# Fitting a helical minibinder to a fungal cell wall mannoprotein

A lone histidine sits on one face of cell wall mannoprotein 1 from Pleosporales, with a cluster of arginines on one side and a largely hydrophobic stretch of helix on the other. That face is the site for our 90-residue minibinder. Every structure and every conclusion about binding here comes from computational prediction, with nothing measured.

The target, which may be one domain of the full protein: MLFSRFVILPSIALAASLPRDILPTGQTVRQDVINIHNAVLALDATINSYQGVPLPTSLVEGTPVLLGVAEIHRVNRAGFRHALAASPFTVEDSRDVIDAVVDTVNVSIPKSTQDLKAKVDAFKQGGLVPVVIASLTLLLSDHDTFSAATLLKIDQGVGPEKTKEGEDAVANIHNAIADTIKFYAANIV

The starting binder: DEDEDEDEDEEEELEEEDEEFDEEFEEFARKFKKVVKEIKKLEKALKKSGSSSSSSKRLFGAAVRAQKRLQLRWLRKLKEINERRQRRAR

A model of the two together, with the target as the first chain:
Amino acid sequence: MLFSRFVILPSIALAASLPRDILPTGQTVRQDVINIHNAVLALDATINSYQGVPLPTSLVEGTPVLLGVAEIHRVNRAGFRHALAASPFTVEDSRDVIDAVVDTVNVSIPKSTQDLKAKVDAFKQGGLVPVVIASLTLLLSDHDTFSAATLLKIDQGVGPEKTKEGEDAVANIHNAIADTIKFYAANIV
Amino acid sequence: DEDEDEDEDEEEELEEEDEEFDEEFEEFARKFKKVVKEIKKLEKALKKSGSSSSSSKRLFGAAVRAQKRLQLRWLRKLKEINERRQRRAR
């Protein structure tokens, strides 16, 4: 049992970042997934509005892009800390977390990365391609660490079909982000 | 155990990174928003006066350059974080 394993002194630093009376559960992490999803939806709206018109409008449009990336990062890191600190989830919470991933971020993230690809010429014109690449690189690492910590807490009693559903969603999100980094890297010039 | 020592260092580095990001982001967000307000204000002033106000054109150009500098500083910060994370992953 992960919670019953001897947790070395570094886990004190993790616990210090959380309220001392309340430990995260699978429902905490489920809400973190929803918070990430909502931040992704907000950034996607900003991406779809980005025109890349001549200066200075392209500079004005770029600010909410930067803020949106930072908000996704912030809520992702909160979820990551919660997943690290949580006891193994119950079977019911495990199912609810997987369902939230499948129904929210596995829809919104692939859509937002497709919308971002569709806007590559606008972001080139606005001079933001290197910023997009660096932002996606950060968020890919955020996704990979959060999803790994979350999967370690999933109760296998959900069954092999639900487990595969969660793993496939994690892989799909990873690939959506990674492919978009590659796409934008081909446009850095 | 040596593996436990490596895990301990990684967790400490990630926590320090999050704190660093939060501090840096709050400063950049404030500055980004301030410069955007100034650009919009100066753009309106230029439209009302036309192109005849040379001091307004200079201030507008300075604000645009300031925003570009802020974006470059933010990009460097993101690259530093990404490089640090890449080193840890090895």

The binder lays two helices across the site. On the first, F21 rests against that histidine, the target's H73, while D18 forms a salt bridge with target R81. On the second, Q67 hydrogen-bonds to target T63, and N82 and R85 reach the target segment from A134 to D142. Each round mutates the best design so far and is compared with it.

## Round 1: E43→R

The predicted effect of E43→R on binding is strongly negative. On the binder's first helix, E43 only grazes target P56 and T57, and arginine finds no lasting contact. The binder also shifts, losing the distant salt bridge between its D18 and target R81. So faint a contact does not explain the size of the loss, though the charge reversal may affect how the whole binder sits.

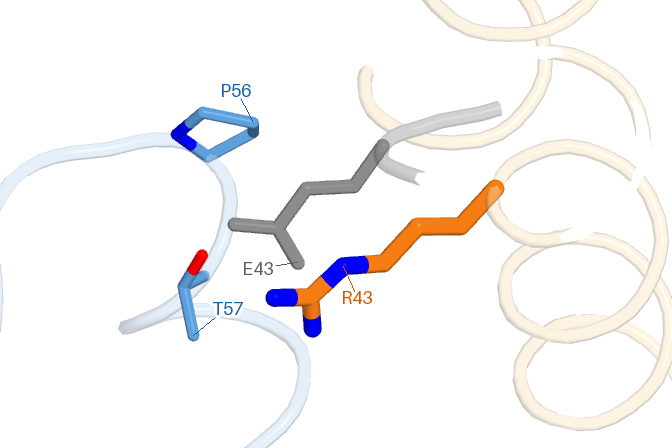
E43→R beside target P56 and T57, with the old side chain gray, the new one orange and the target's residues blue. Throughout, dashed lines are the polar contacts of just the one model drawn; some don't hold up in repeat predictions, and the text doesn't count them.

## Round 2: F25→V/E43→R/K68→F

With F25→V/E43→R/K68→F, the binder is predicted to bind far less tightly. Originally, F25 lies against target L67 and A70, and K68 against target L55 and L59. The variant has no reliable placement, so its contacts are unknown. E43→R is already damaging alone, which leaves the other two mutations hard to judge.

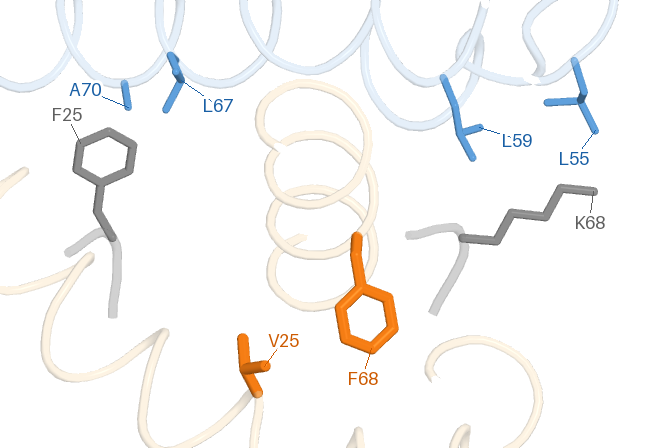
K68→F and F25→V, laid onto the earlier design's pose, with target L55, L59, L67 and A70.

## Round 3: I81→Q

Next is I81→Q, and predicted affinity drops sharply. The binder's I81, on the second helix, merely brushes target L138, yet with glutamine the complex becomes uncertain. That light touch hardly accounts for the result. Isoleucine may help support the binder's own structure in a way a polar amide cannot.

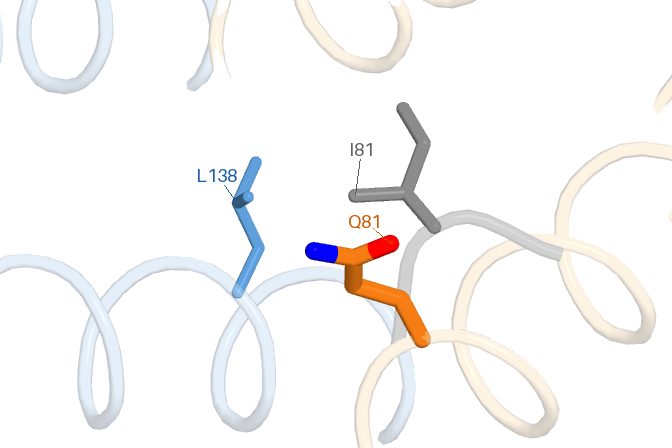
I81→Q next to target L138.

## Round 4: R85→A

As for R85→A, it is expected to bind about as well as the best design so far. The binder's R85 hydrogen-bonds to target S141 and the backbone of L138, and forms a salt bridge with D142. Alanine keeps just a faint touch on S141. However, the arginine also sits near the target's positively charged R77, so relief from repulsion may offset the lost bonds. The design keeps R85.

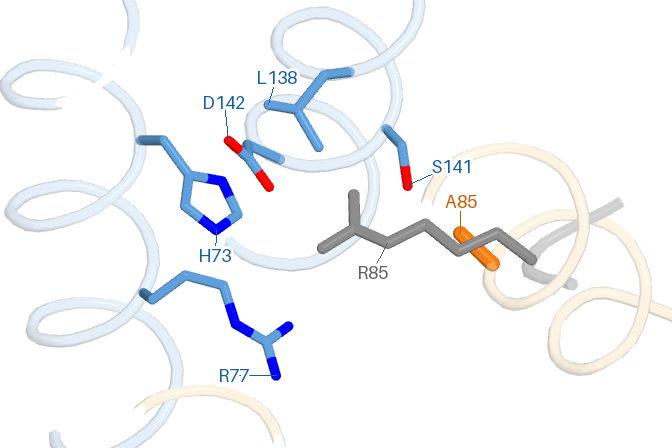
R85→A among target H73, R77, L138, S141 and D142.

## Round 5: N82→Q

The N82→Q variant probably binds much more weakly, going by the prediction. The binder's N82 hydrogen-bonds to the backbone of target A134 and L138 and nestles against T137 and L138. With glutamine, no dependable binding arrangement emerges. The amide is the same but sits one carbon farther out, which suggests that these backbone bonds need a precise reach.

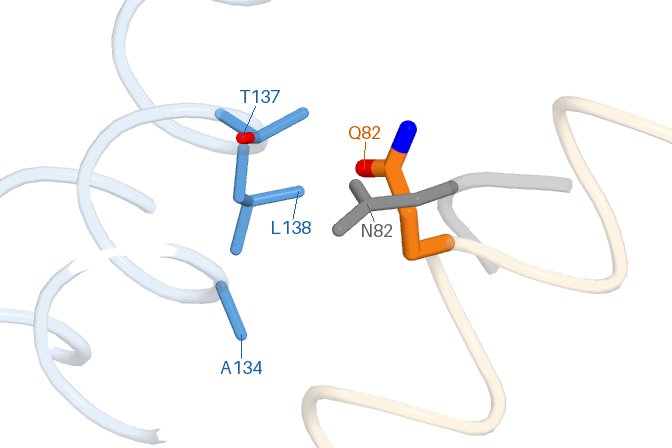
N82→Q with target A134, T137 and L138.

## Round 6: E4→I/E43→V/L75→M

The binder bearing E4→I/E43→V/L75→M falls far short of the best design so far in predicted binding. Before the change, E4 has no regular partner on the target, E43 is marginal, and L75 sits on target P130 and V131. Afterward, the binder cannot be placed with confidence. Flexible methionine may fit that hydrophobic patch less well, but any of the three mutations could be responsible.

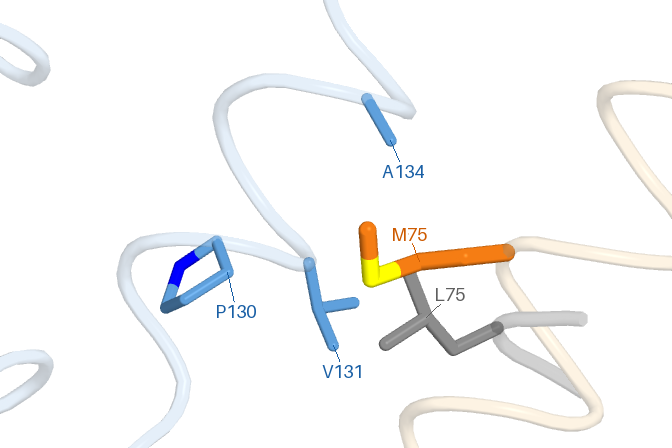
L75→M near target P130, V131 and A134.

## Round 7: D18→W

D18→W has a large negative effect on computed binding. The binder's D18 lies against target R77 and pairs with R81, bringing a negative charge to a positive patch. Tryptophan can stack on arginine in some settings, but here it leaves the pose unresolved. Lost charge, added bulk or both are plausible causes.

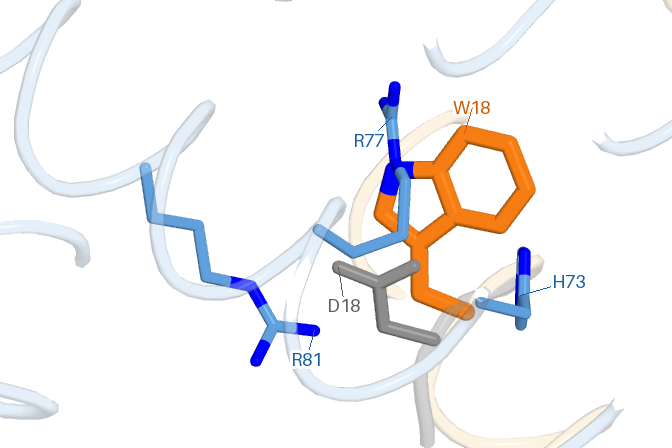
D18→W facing target H73, R77 and R81.

## Round 8: L75→I/I81→M/N82→H

With L75→I/I81→M/N82→H, the modelled binding is much looser. All three sit on the binder's second helix, where the original residues meet target P130, V131 and the stretch from A134 to L138. No trustworthy complex is available for the variant. Replacing N82 is a reasonable suspect after round 5, though its share cannot be separated from the rest.

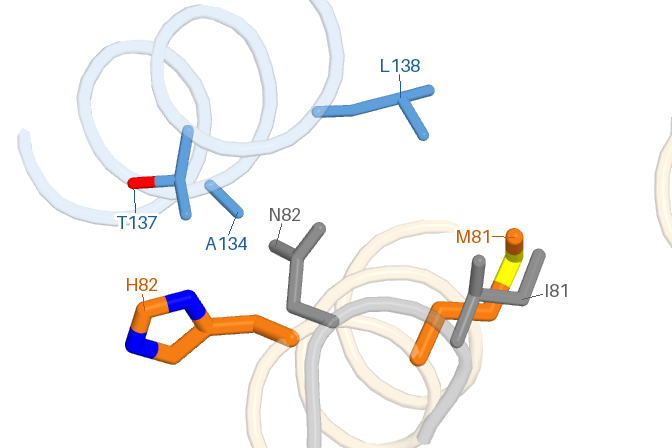
N82→H and I81→M beside target A134, T137 and L138.

## Round 9: E11→I/V64→E/Q67→H

Then comes E11→I/V64→E/Q67→H, and predicted affinity worsens. Binder position 11 goes from no steady contact to a glancing one with target L84. Position 64 moves from target P56 to L59. H67 stays against L59 but lacks the hydrogen bond that glutamine makes to target T63. That missing bond could explain the decline, although the mutation is not tested alone.

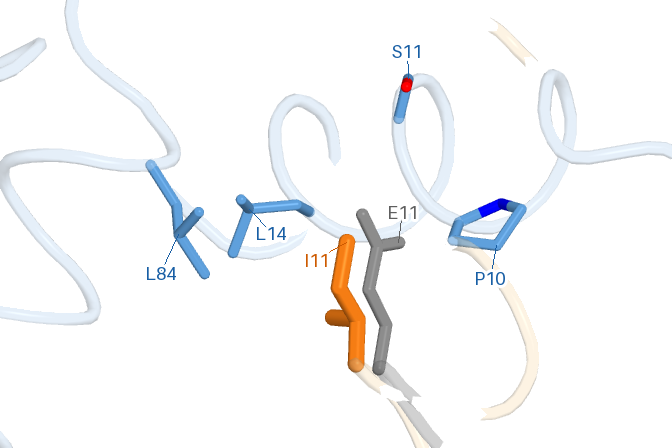
E11→I with target P10, S11, L14 and L84.

## Round 10: I39→L

For I39→L, the prediction is binding on a par with the best design so far. The binder's I39 rests on target P56, whereas leucine only skims P56 and L59. Meanwhile, the binder's E43 settles onto P56, perhaps making up the difference. Either hydrophobic isomer seems acceptable, and I39 stays.

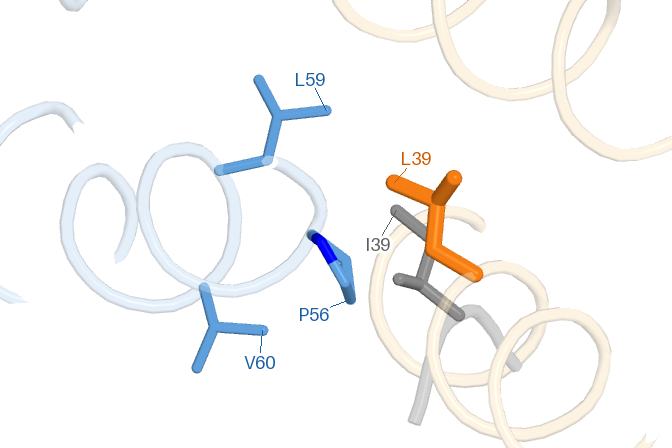
I39→L near target P56, L59 and V60.

## Round 11: F25→M/V64→Q/R85→T

The F25→M/V64→Q/R85→T variant is expected to bind far less strongly. M25 keeps target A70 but loses L67, Q64 trades target P56 for L59, and T85 gives up arginine's polar bonds for a slight touch on target S141.

The binder shifts as well. Its D18, W74 and I81 gain packing on target R81, L66 and L138 respectively, while its L14 leaves target F80. Since alanine is tolerated at 85, the lost arginine bonds alone seem an unlikely explanation, but the cause is not isolated.

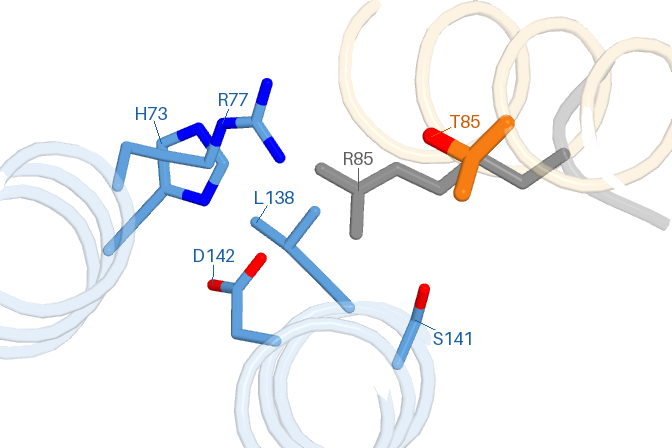
R85→T among target H73, R77, L138, S141 and D142.

## Round 12: L78→G

The binder bearing L78→G badly underperforms the best design so far in the prediction. Its L78 normally covers target A134, and with glycine there is no convincing bound pose. Glycine removes the hydrophobic side chain and tends to destabilize helices, so it may harm both the contact and the helix that carries N82.

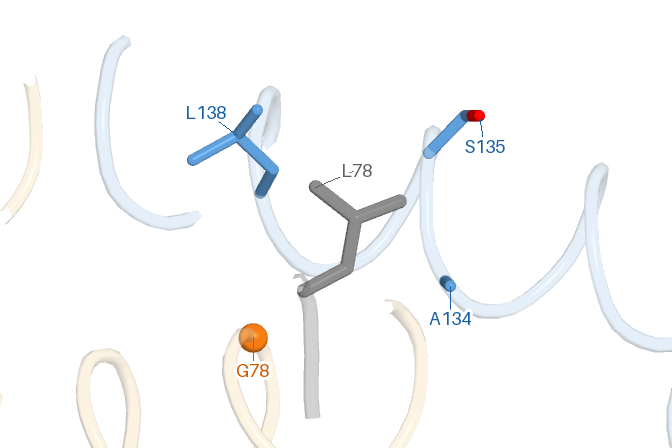
L78→G opposite target A134, S135 and L138.

## Round 13: E8→D

The computed effect of E8→D on binding is neutral. Near the start of the binder's first helix, neither residue holds a contact with the target. Shortening the side chain while keeping its charge seems to matter little here, and the mutation is not carried forward.

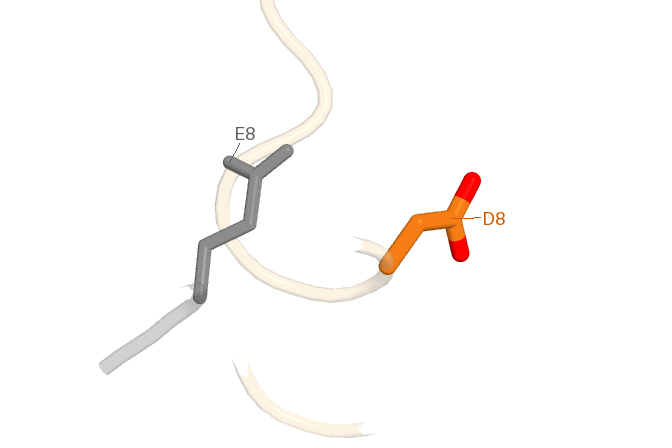
E8→D, with the old binder laid onto the new pose and no target residue close enough to draw.

## Round 14: Q71→I

With Q71→I, the binder is predicted to hold the target much less tightly. On the second helix, Q71 lightly touches target L59, L66 and L128, while isoleucine packs properly against L59 and L66. That looks like a good match, so the contacts do not explain the loss. Closer hydrophobic packing at one position need not improve the whole complex.

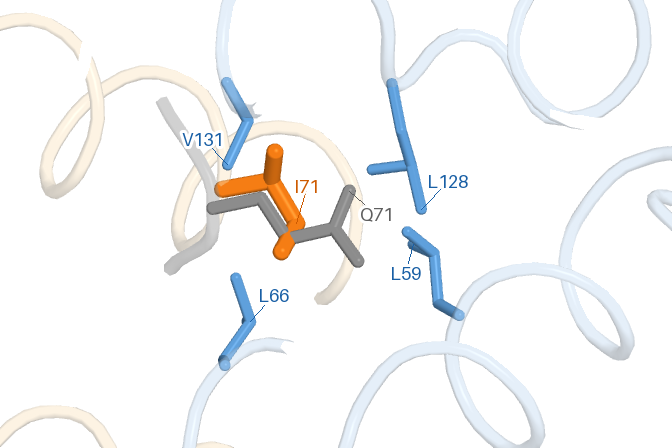
Q71→I surrounded by target L59, L66, L128 and V131.

## Round 15: F25→L

Now F25→L: predicted affinity falls steeply. The binder's F25 spans target L67 and A70, and with leucine the placement becomes doubtful. Leucine is hydrophobic too, so the size or flat shape of the ring probably matters. That reading also fits the poor showing of the variants carrying valine or methionine here.

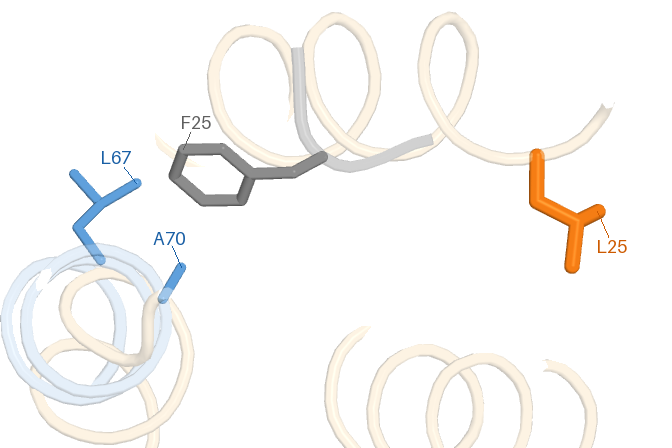
F25→L, laid onto the earlier design's pose, with target L67 and A70.

## Round 16: F21→H

Turning to F21→H, the model points to far looser binding. The binder's F21 sits among target A70, H73 and L138, touching two separate stretches of the target chain. The histidine variant yields no credible docking. Its smaller, more polar ring is probably a poor substitute between these mostly nonpolar neighbors.

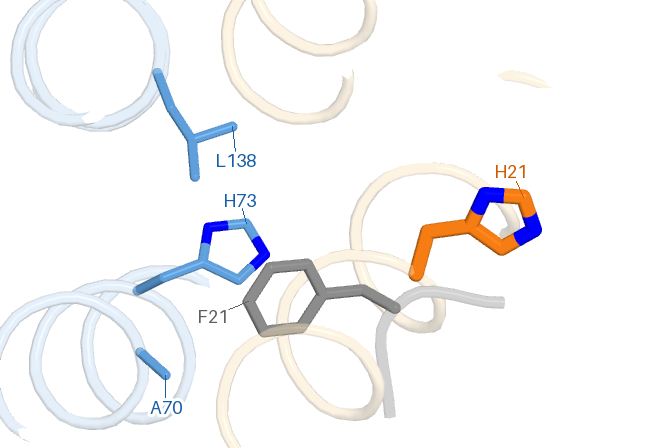
F21→H, laid onto the earlier design's pose, with target A70, H73 and L138.

## Round 17: Q67→Y

The Q67→Y variant probably binds more strongly, according to the prediction. Like glutamine, the binder's new tyrosine lies against target L59 and hydrogen-bonds to T63, and it adds bonds to the backbone of both. Farther away, binder R85 exchanges its backbone bond to target L138 for packing on that residue.

Tyrosine seems to suit this spot by offering a broad ring to the leucine and a far-reaching hydroxyl to the polar groups. The shorter histidine of round 9 makes no such bonds. Q67→Y is carried forward as the best design so far.

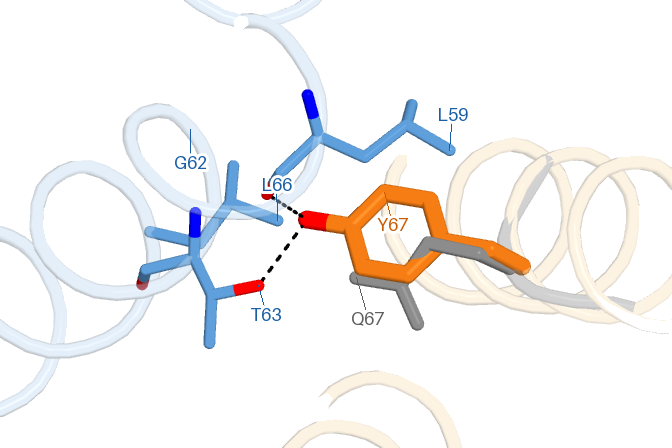
Q67→Y with target L59, G62, T63 and L66.

## Round 18: S56→L/F60→L/V64→E

The binder bearing S56→L/F60→L/V64→E, built on the Y67 design, outperforms it in predicted binding. Binder position 56 has no stable target contact before or after, and L60 takes over phenylalanine's place on target P56. V64 touches target L59 in this background, while the longer E64 reaches both P56 and L59, presumably through its nonpolar stem.

Elsewhere, binder K68 gains packing on target L55. Binder R85 recovers its backbone bond to target L138 and now packs on S141 in place of L138. All three mutations are kept, but none can claim the gain alone, and V64→E also appears in the weaker variant of round 9.

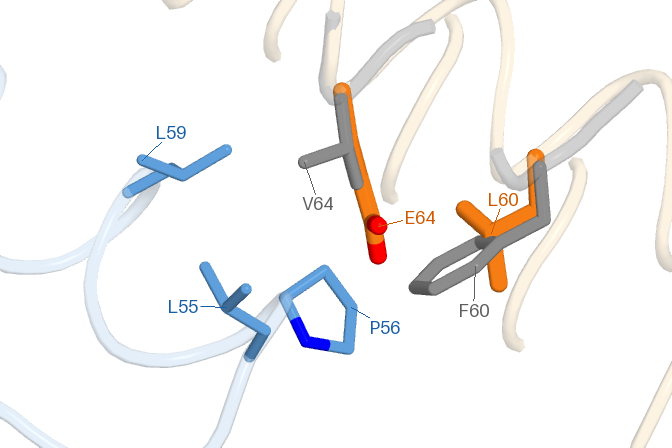
V64→E and F60→L beside target L55, P56 and L59.

## What this target wants from a binder

The best design overall comes from round 18. It carries S56→L/F60→L/V64→E/Q67→Y and is predicted to bind far better than the start, with a confidently modelled interface.

The final sequence: DEDEDEDEDEEEELEEEDEEFDEEFEEFARKFKKVVKEIKKLEKALKKSGSSSSSLKRLLGAAERAYKRLQLRWLRKLKEINERRQRRAR

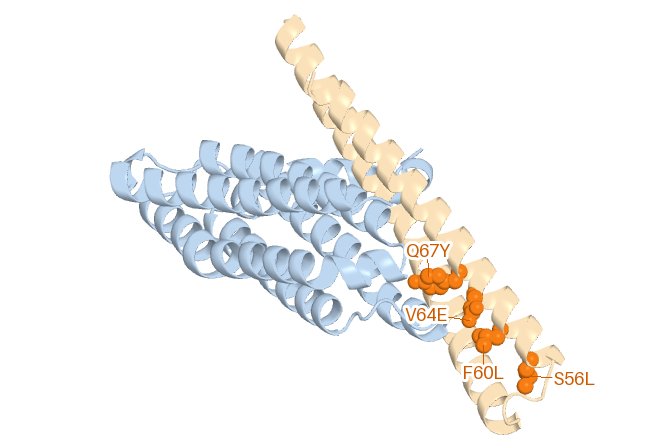
The whole final complex, with the target pale blue, the binder pale orange and the side chains that differ from the start as orange spheres.

On the binder's first helix, the predictions favor phenylalanines at 21 and 25, against target L67, A70, H73 and L138. They also favor the small, acidic D18, which in the final model forms salt bridges with target R77 and R81. Binder L14, F32, V36 and K40 add packing, though their preferences are untested.

On the second helix, they favor tyrosine at 67, for its ring and its hydrogen bonds at target L59 and T63. They also favor a hydrophobic side chain such as leucine at 78, over target A134, and the short amide of N82 for bonding to the target's backbone. L75 covers target P130 and V131, while L60 and E64 meet target P56 and are supported only as a set with L56.

Binder positions 8, 39 and 85 tolerate the single substitutions tried. The predictions argue against smaller or more polar replacements for F21 and F25, tryptophan at 18, glycine at 78 and a longer amide at 82. They also disfavor E43→R, Q71→I and I81→Q, so a residue that hardly meets the target is not necessarily free to change.